# Reading a minibinder interface on an NADPH-dependent FMN reductase

This site on an NADPH-dependent FMN reductase poses a mixed chemical problem. Aromatic and aliphatic side chains, largely on loops, lie among aspartates, asparagines and backbone polar groups. A binder has to cover the greasy patches without leaving those polar groups buried and unpaired.

Target: MEILMITGSPHRDGTSNVLACEFIRGAEEAGHRVYRFDSAFEDVSPCRGCDSCRHHGGKCIYSDSMDKIYDKIILSDMIVFVSPLYYFGLSAQIKTVIDRFYSINYEIMESTKKSALLATAADGNDWTMSALELNYDNIVRYLGFEDCGKILATFCYLKPDILNSNYPNEAYELGKSL

Starting minibinder, 78 residues: GKTILQLAKESLKEMGVEVDEEFLAELEAASAEAEAELEAELAGKDLDEKTINIKKNARMRKIRHALLTKRGLMPPHV

Predicted structure:
């Protein structure tokens, strides 16, 4: 499969990056290709809701780093979302990329893709991941994706916290299982 | 391998958090309870040291978080 991974962390070597790397390792061992797009280090403007794309051949009028991935969003077999939990949701950086799906929304819906969520949080209350999980589930439902799995890593404040957990192995196995 | 208490003390040092005698007493009690519960869970099982360490760290992370939060000592996070 061709897999697009979109990450949201502003930290290149943080806890969510551990999950991203292990997923890629598993997926590549299974013979898949992963294109990784680190949204926090790209130039992506938020969707302004202007609808100009409807008169521009289905292309957003903003020319930025989204140009690197429009074809990959449409043509990939799978989209993997990787984010730390920031105020009970996706990071602003990855959410900005997701909002830009608007210009190609119907092409995405017609493609019947697979998806996965890899998320990390410092907290671990019963409700810590609930809003993020519901937001992802509704995006998946709306776009017609098949969810292949979620890794919701809790109590991961320090990098050793995630390294000394089973979450990296879970991310590897998820990638390899595809 | 290290006990849950030893893992907790090491992680608190890495976080740079200063704790008092009351915190340490609660940490010792919670760690001892978790250690006993884990020993009972593992009874009759032949698990490798890596797996046991993952299970100990999982319990340590929960105890550390609960006590730091209760005492208002949890470092800032988003």
């Amino acid at each position: 499969m061709e897999i697009l991974m979109i990450t949201g962390s502003p930290h290149r070597d943080g806890t969510s990056n551990v999950l991203a790397c292990e997923f890629i390792r598993g997926a590549e061992e299974a013979g898949h290709r992963v294109y990784r797009f680190d949204s926090a280090f790209e130039d992506v403007s938020p969707c302004r809701g202007c609808d100009s794309c409807r008169h521009h051949g289905g292309k957003c009028i903003y020319s930025d780093s989204m140009d690197k991935i429009y074809d990959k969003i449409i043509l990939s077999d799978m989209i993997v979302f990787v984010s730390p939990l920031y105020y009970f949701g996706l990071s602003a950086q990855i959410k900005t990329v997701i909002d830009r799906f608007y210009s190609i929304n119907y092409e995405i819906m017609e493609s019947t893709k697979k998806s996965a969520l890899l998320a990390t949080a410092a907290d671990g209350n019963d409700w810590t991941m609930s809003a993020l999980e519901l937001n992802y589930d509704n995006i998946v439902r709306y776009l017609g994706f098949e969810d292949c799995g979620k890794i919701l890593a809790t109590f991961c404040y320090l990098k050793p916290d995630i390294l000394n957990s089973n979450y990296p192995n879970e991310a590897y196995e998820l990638g390899k299982s595809l | 391998g290290k006990t849950i208490l030893q893992l907790a003390k090491e992680s608190l040092k890495e976080m740079g958090v200063e704790v008092d005698e009351e915190f340490l007493a609660e940490l010792e009690a919670a760690s001892a309870e978790a250690e006993a519960e884990l020993e009972a869970e593992l009874a009759g099982k032949d698990l490798d040291e890596k797996t046991i360490n993952i299970k100990k760290n999982a319990r340590m992370r929960k105890i550390r978080h609960a006590l730091l939060t209760k005492r208002g000592l949890m470092p800032p996070h988003v």

All structures and binding outcomes here were in silico predictions from a model, not measurements. Each step made substitutions in the incumbent, meaning the best design so far, and was compared with it.

## Step 1: E14F and R64N

This pair was predicted to impair binding severely. In the incumbent, binder E14 on helix 1 lay against target L158, and R64 on helix 3 formed a salt bridge with target D161. The variant could not be docked with confidence. Asparagine is too short and lacks the charge to stand in for arginine, which was a plausible cause, but the phenylalanine may also have contributed.

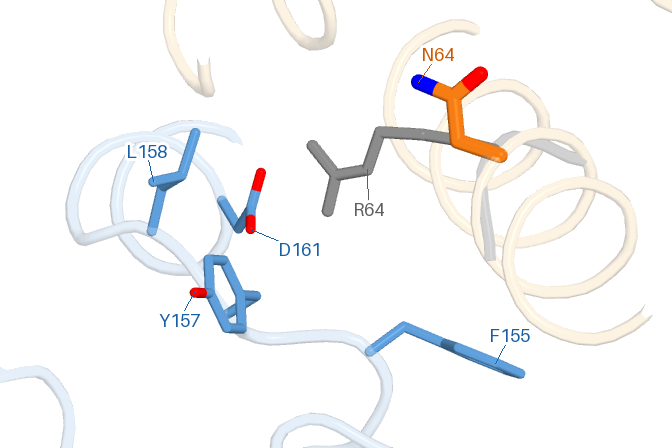
R64N, laid onto the earlier pose, near target F155, Y157, L158 and D161, with the old side chain gray, the new one orange and target residues blue. Only one of the repeated predictions is pictured each time, with dashes for its possible hydrogen bonds; a bond that most other predictions lack is treated as absent in the text.

## Step 2: R61Y and M74Y

The double tyrosine variant underperformed badly in silico. Binder R61, on helix 3, had hydrogen-bonded to the backbone of target F155 while resting on F155 and D161. M74, in the binder's C-terminal loop, had contacted target Y157. With rigid rings replacing both flexible side chains, no reliable pose emerged, and neither substitution could be blamed individually.

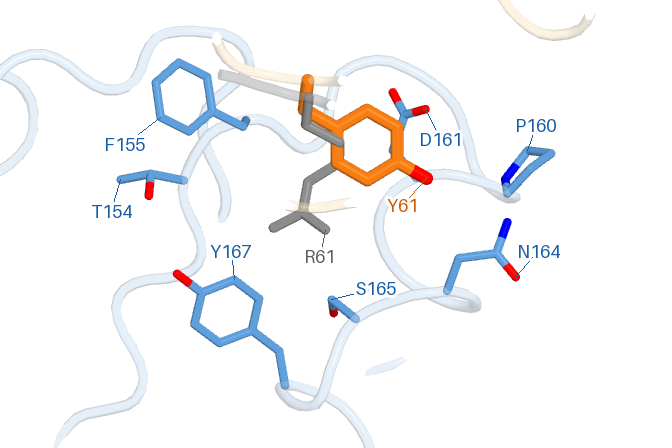
R61Y with target T154, F155, D161 and nearby residues.

## Step 3: I54A

I54A was expected to reduce affinity sharply. This helix 3 isoleucine had packed against target S165 and N166, and trimming it to a methyl group left no dependable binding mode. Polar residues also offer carbon surface to pack on, and the branched side chain probably helped seat this part of the helix.

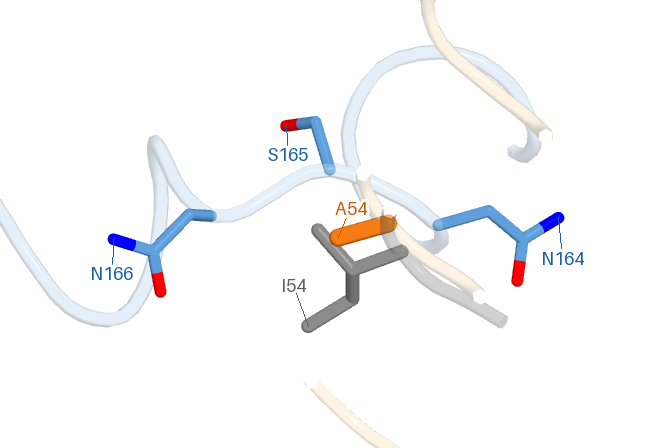
I54A beside target N164, S165 and N166.

## Step 4: I54S and H65Y

Together these were computed to be highly unfavorable. Binder H65, on helix 3, had hydrogen-bonded to target D123 and touched both D123 and F155, but the variant's placement was uncertain. Serine, like alanine, removed most of the bulk at 54. That might have been enough, so little could be learned about tyrosine at 65.

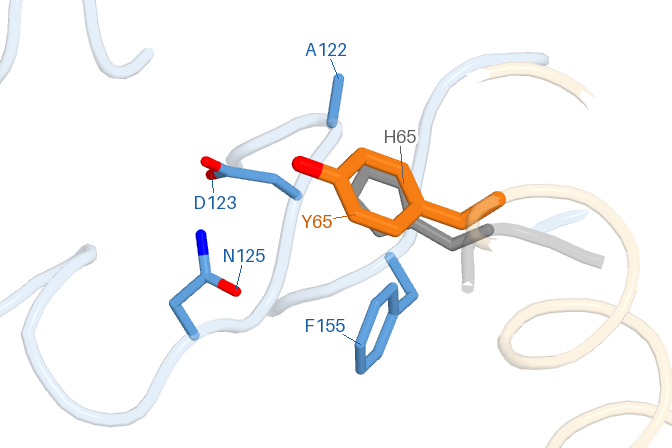
H65Y with target A122, D123, N125 and F155.

## Step 5: P75N

P75N left predicted binding about unchanged. The binder's loop proline had rested on target Y157, whereas asparagine found no lasting partner. Its neighbors adjusted: P76 reached target A122, while H77 left A122, packed on Y86 and made a backbone-to-backbone hydrogen bond with Y87. These gains may have offset the losses. The starting design remained the incumbent.

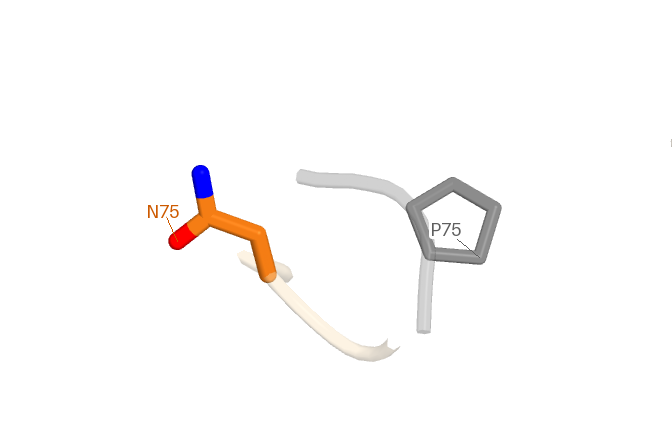
P75N, with the old binder laid onto the new pose and no target residue close enough to draw.

## Step 6: N57W

N57W was predicted to improve binding. On helix 3, the asparagine had reached only target N164, but tryptophan spread across P160, D161 and N164. A broad indole suits a proline ring and the carbon portions of polar side chains, so the added coverage was the likely benefit.

Binder N53 also gained a hydrogen bond to target N164, and R61 gained one to the T154 backbone, although H77 lost contact with A122. This variant became the incumbent.

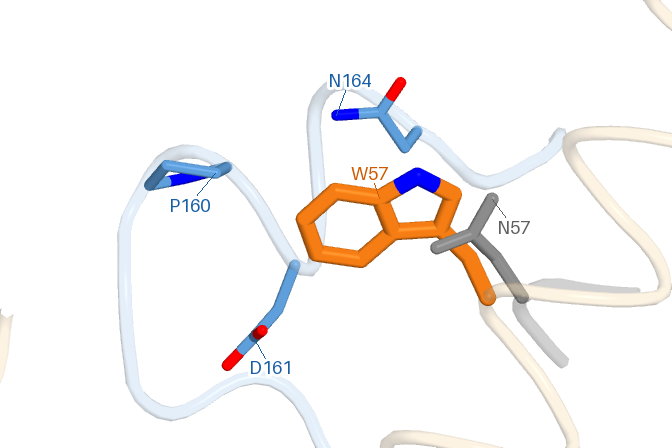
N57W against target P160, D161 and N164.

## Step 7: M60R and V78F

A large loss of affinity was expected from this pair. Binder M60, on helix 3, had only grazed target D161, and the terminal V78 had lightly brushed Y86 and Y87. Arginine near an aspartate and phenylalanine near tyrosines looked reasonable on paper, yet no credible complex was obtained. Such faint original contacts did not explain the loss.

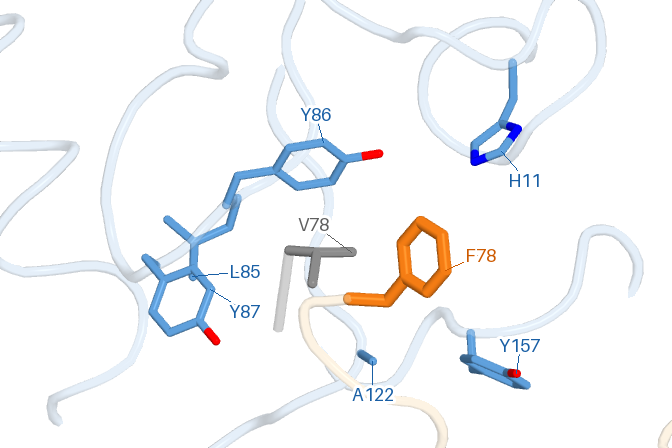
V78F, laid onto the earlier pose, near target Y86, Y87, A122 and Y157.

## Step 8: R64K and H65S

This combination underperformed the incumbent in silico. Binder K64 preserved the salt bridge to target D161. S65 still touched F155 but lacked the histidine's packing on D123 and its hydrogen bonds to D123 and the A122 backbone. Meanwhile, binder M74 gained contact with target A122 and D123, and P76 paired its backbone with that of Y87. This step alone could not say which substitution was costly.

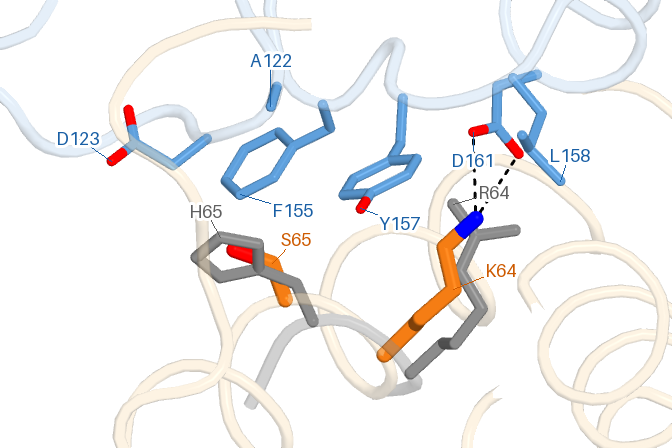
R64K and H65S with target A122, D123, F155, Y157, L158 and D161.

## Step 9: M60R

On its own, M60R was computed to be strongly unfavorable. Replacing the methionine at the fringe of target D161 again left the binding mode unresolved. This substitution was therefore sufficient to account for step 7, leaving the effect of V78F unknown. One possibility was that another positive charge crowded binder R61 and R64, which already engaged D161.

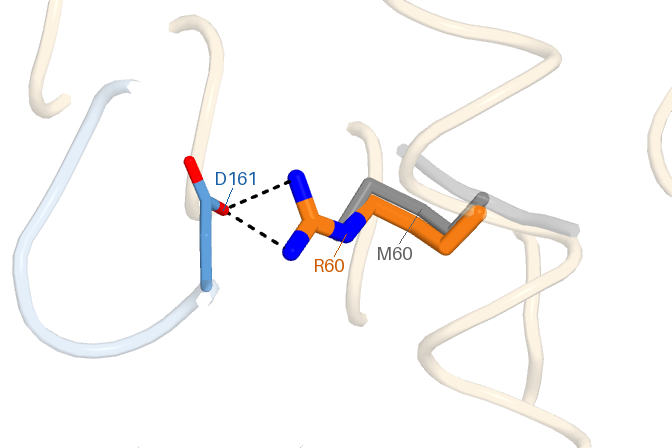
M60R near target D161.

## Step 10: H65S

H65S alone was expected to enhance affinity. Serine gave up the histidine's hydrogen bond to the target A122 backbone and its packing on D123, but this time kept a hydrogen bond to D123 as well as the F155 contact. Binder M74 settled onto A122 and D123, suggesting that the smaller side chain made room for the loop.

The variant became the incumbent. It also implicated R64K in step 8: alongside S65, lysine was a poorer choice than arginine despite keeping the salt bridge.

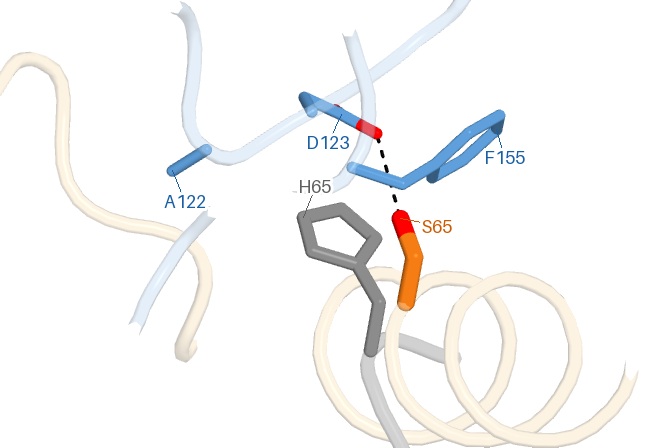
H65S beside target A122, D123 and F155.

## Step 11: S65D

S65D was predicted to impair binding drastically. The binder's serine had hydrogen-bonded to target D123 and touched F155, while the aspartate variant had no trustworthy pose. The likely reason was that a hydrogen-bond donor had been replaced by a carboxylate facing another carboxylate. Histidine and serine could both donate to D123, whereas ionized aspartate would repel it.

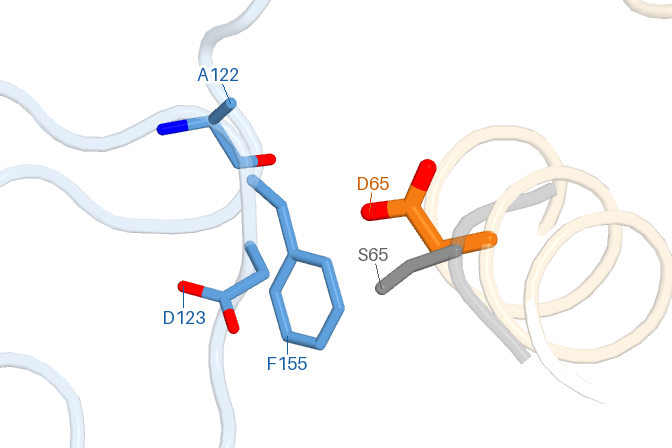
S65D with target A122, D123 and F155.

## Step 12: R61V and T69R

These substitutions were computed to be unfavorable. Binder V61 still packed on target F155 and D161 but could not reproduce arginine's hydrogen bonds to the T154 and F155 backbone. Farther along helix 3, R69 turned threonine's marginal contact with target D123 into a salt bridge, while binder H77 lost its packing on Y87. The new ion pair apparently did not make up for what was lost.

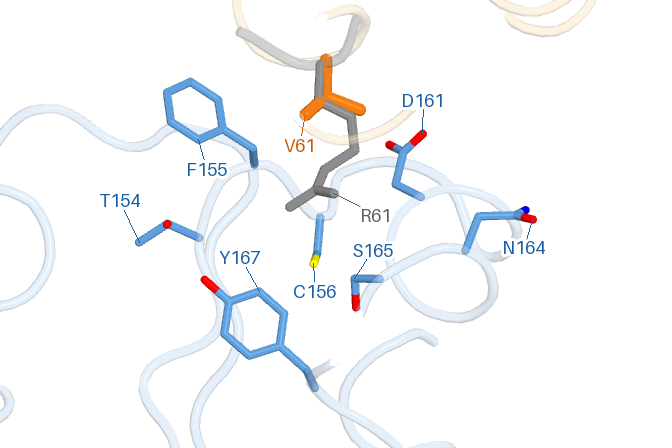
R61V with target T154, F155, D161 and their neighbors.

## Step 13: K55L and H77N

Affinity was expected to fall with this pair. Binder position 55, on helix 3, had no persistent target contact as lysine or leucine. In the loop, H77 had packed on target Y86 and Y87, whereas N77 made only a backbone-to-backbone hydrogen bond with Y87. Binder M74 also slipped off D123. Poorer coverage of the tyrosines was a reasonable explanation, though an indirect effect of K55L remained possible.

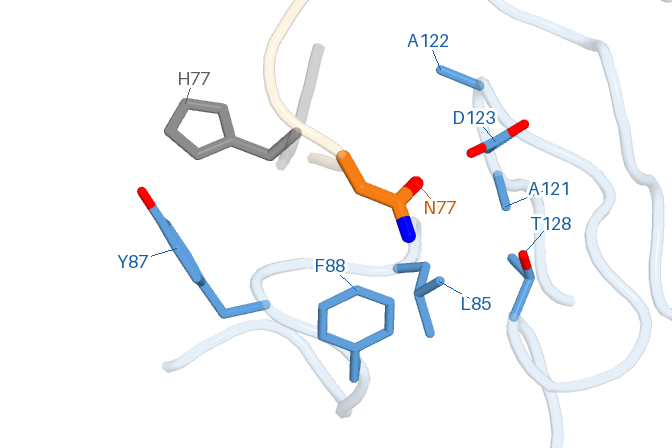
H77N near target L85, Y87, A122 and D123.

## Step 14: S11D

S11D underperformed by a wide margin in silico. The helix 1 serine had scarcely reached target L158, and aspartate placed a negative charge close to target D161. Binder R64 gained a hydrogen bond to the F155 backbone, but repulsion probably outweighed it. Even a peripheral position had to respect the target's charge.

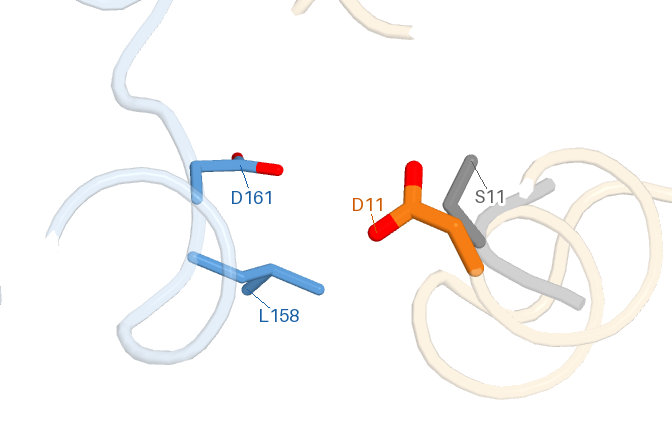
S11D near target L158 and D161.

## Step 15: M74D

The prediction for M74D was a major impairment of binding. The binder's loop methionine had lain across target A122 and D123, and aspartate held no stable contact. A short, charged side chain would lose that nonpolar packing and be poorly suited to approaching D123.

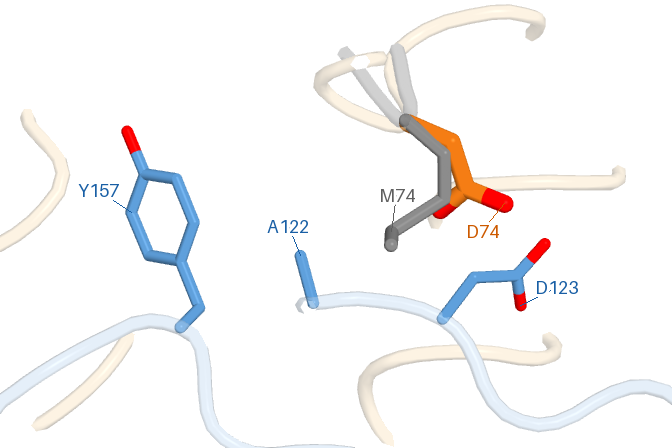
M74D with target A122, D123 and Y157.

## Step 16: F23L and T69R

This pair was computed to be roughly neutral, and the incumbent stayed. Binder position 23, on helix 2, made no consistent target contact before or after. R69 packed on target D123 and again formed a salt bridge, perhaps gaining little once desolvation was paid for. Unless F23L masked an effect, this pointed to R61V as the main liability in step 12.

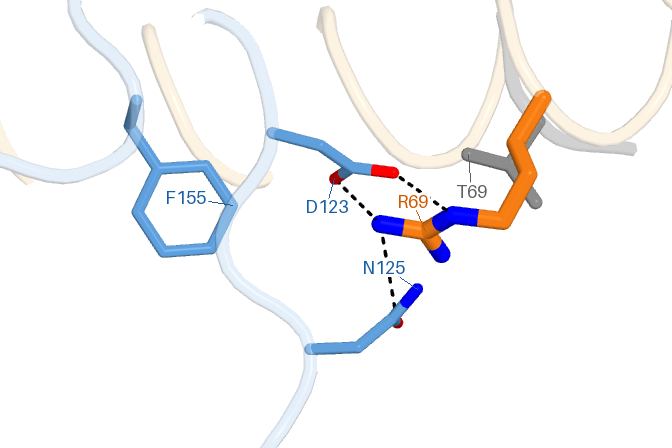
T69R with target D123, N125 and F155.

## Step 17: A43E and H77M

The variant outperformed the incumbent in silico and replaced it. Binder loop position 43 had no sustained target contact as alanine or glutamate. M77 packed on target Y86 and Y87, as histidine had, and the backbone of binder V78 gained a hydrogen bond to Y86. Flexible methionine may have fitted the rings better and repositioned the terminus, but its contribution was not separated from that of A43E.

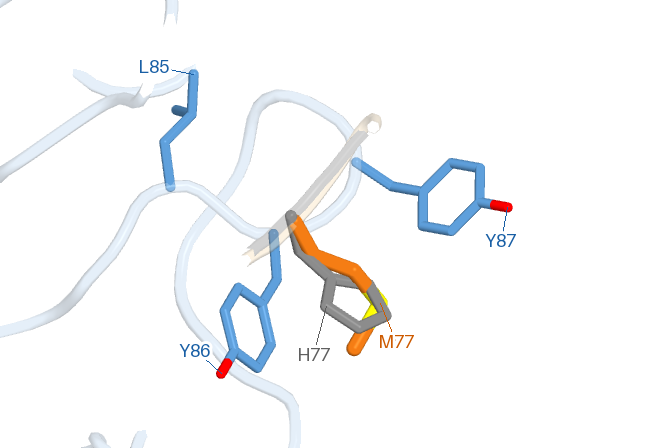
H77M beside target L85, Y86 and Y87.

## What this target wants from a binder

The best design carried A43E, N57W, H65S and H77M, and was predicted to bind far better than the start, with a confidently modelled interface.

Final sequence: GKTILQLAKESLKEMGVEVDEEFLAELEAASAEAEAELEAELEGKDLDEKTINIKKWARMRKIRSALLTKRGLMPPMV

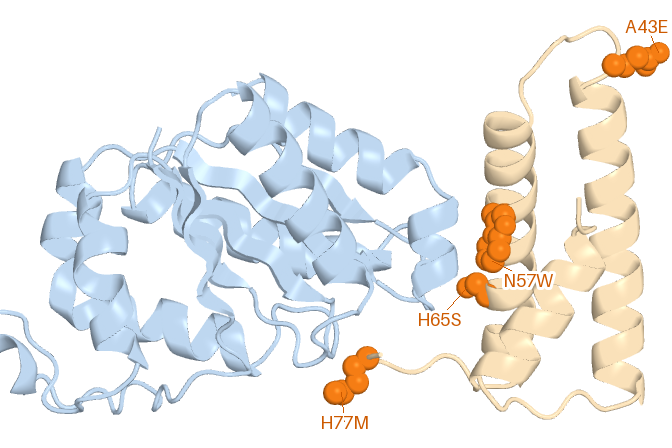
The final complex, with the target pale blue, the binder pale orange and side chains that differ from the start as orange spheres.

The predictions favored an interface built on binder helix 3. They called for hydrophobic bulk at 54 against target S165, a broad aromatic at 57 over P160, D161 and N164, and a small hydrogen-bond donor at 65 facing D123. Arginine was preferred at 61, where it bonded to the T154 and F155 backbone, and at 64, where it paired with D161.

In the binder's C-terminal loop, they favored methionine at 74 across target A122, D123 and Y157 and, more tentatively, a side chain at 77 able to cover Y86 and Y87. Position 75 tolerated asparagine in the starting design. On helix 1, E14 and M15 supported the interface at target L158, though neither was tested alone.

The clearest things to avoid, according to the predictions, were aspartate at binder positions 11, 65 and 74, near the target's own aspartates, along with a small residue at 54 or arginine at 60. Adding a salt bridge from 69 brought no evident benefit.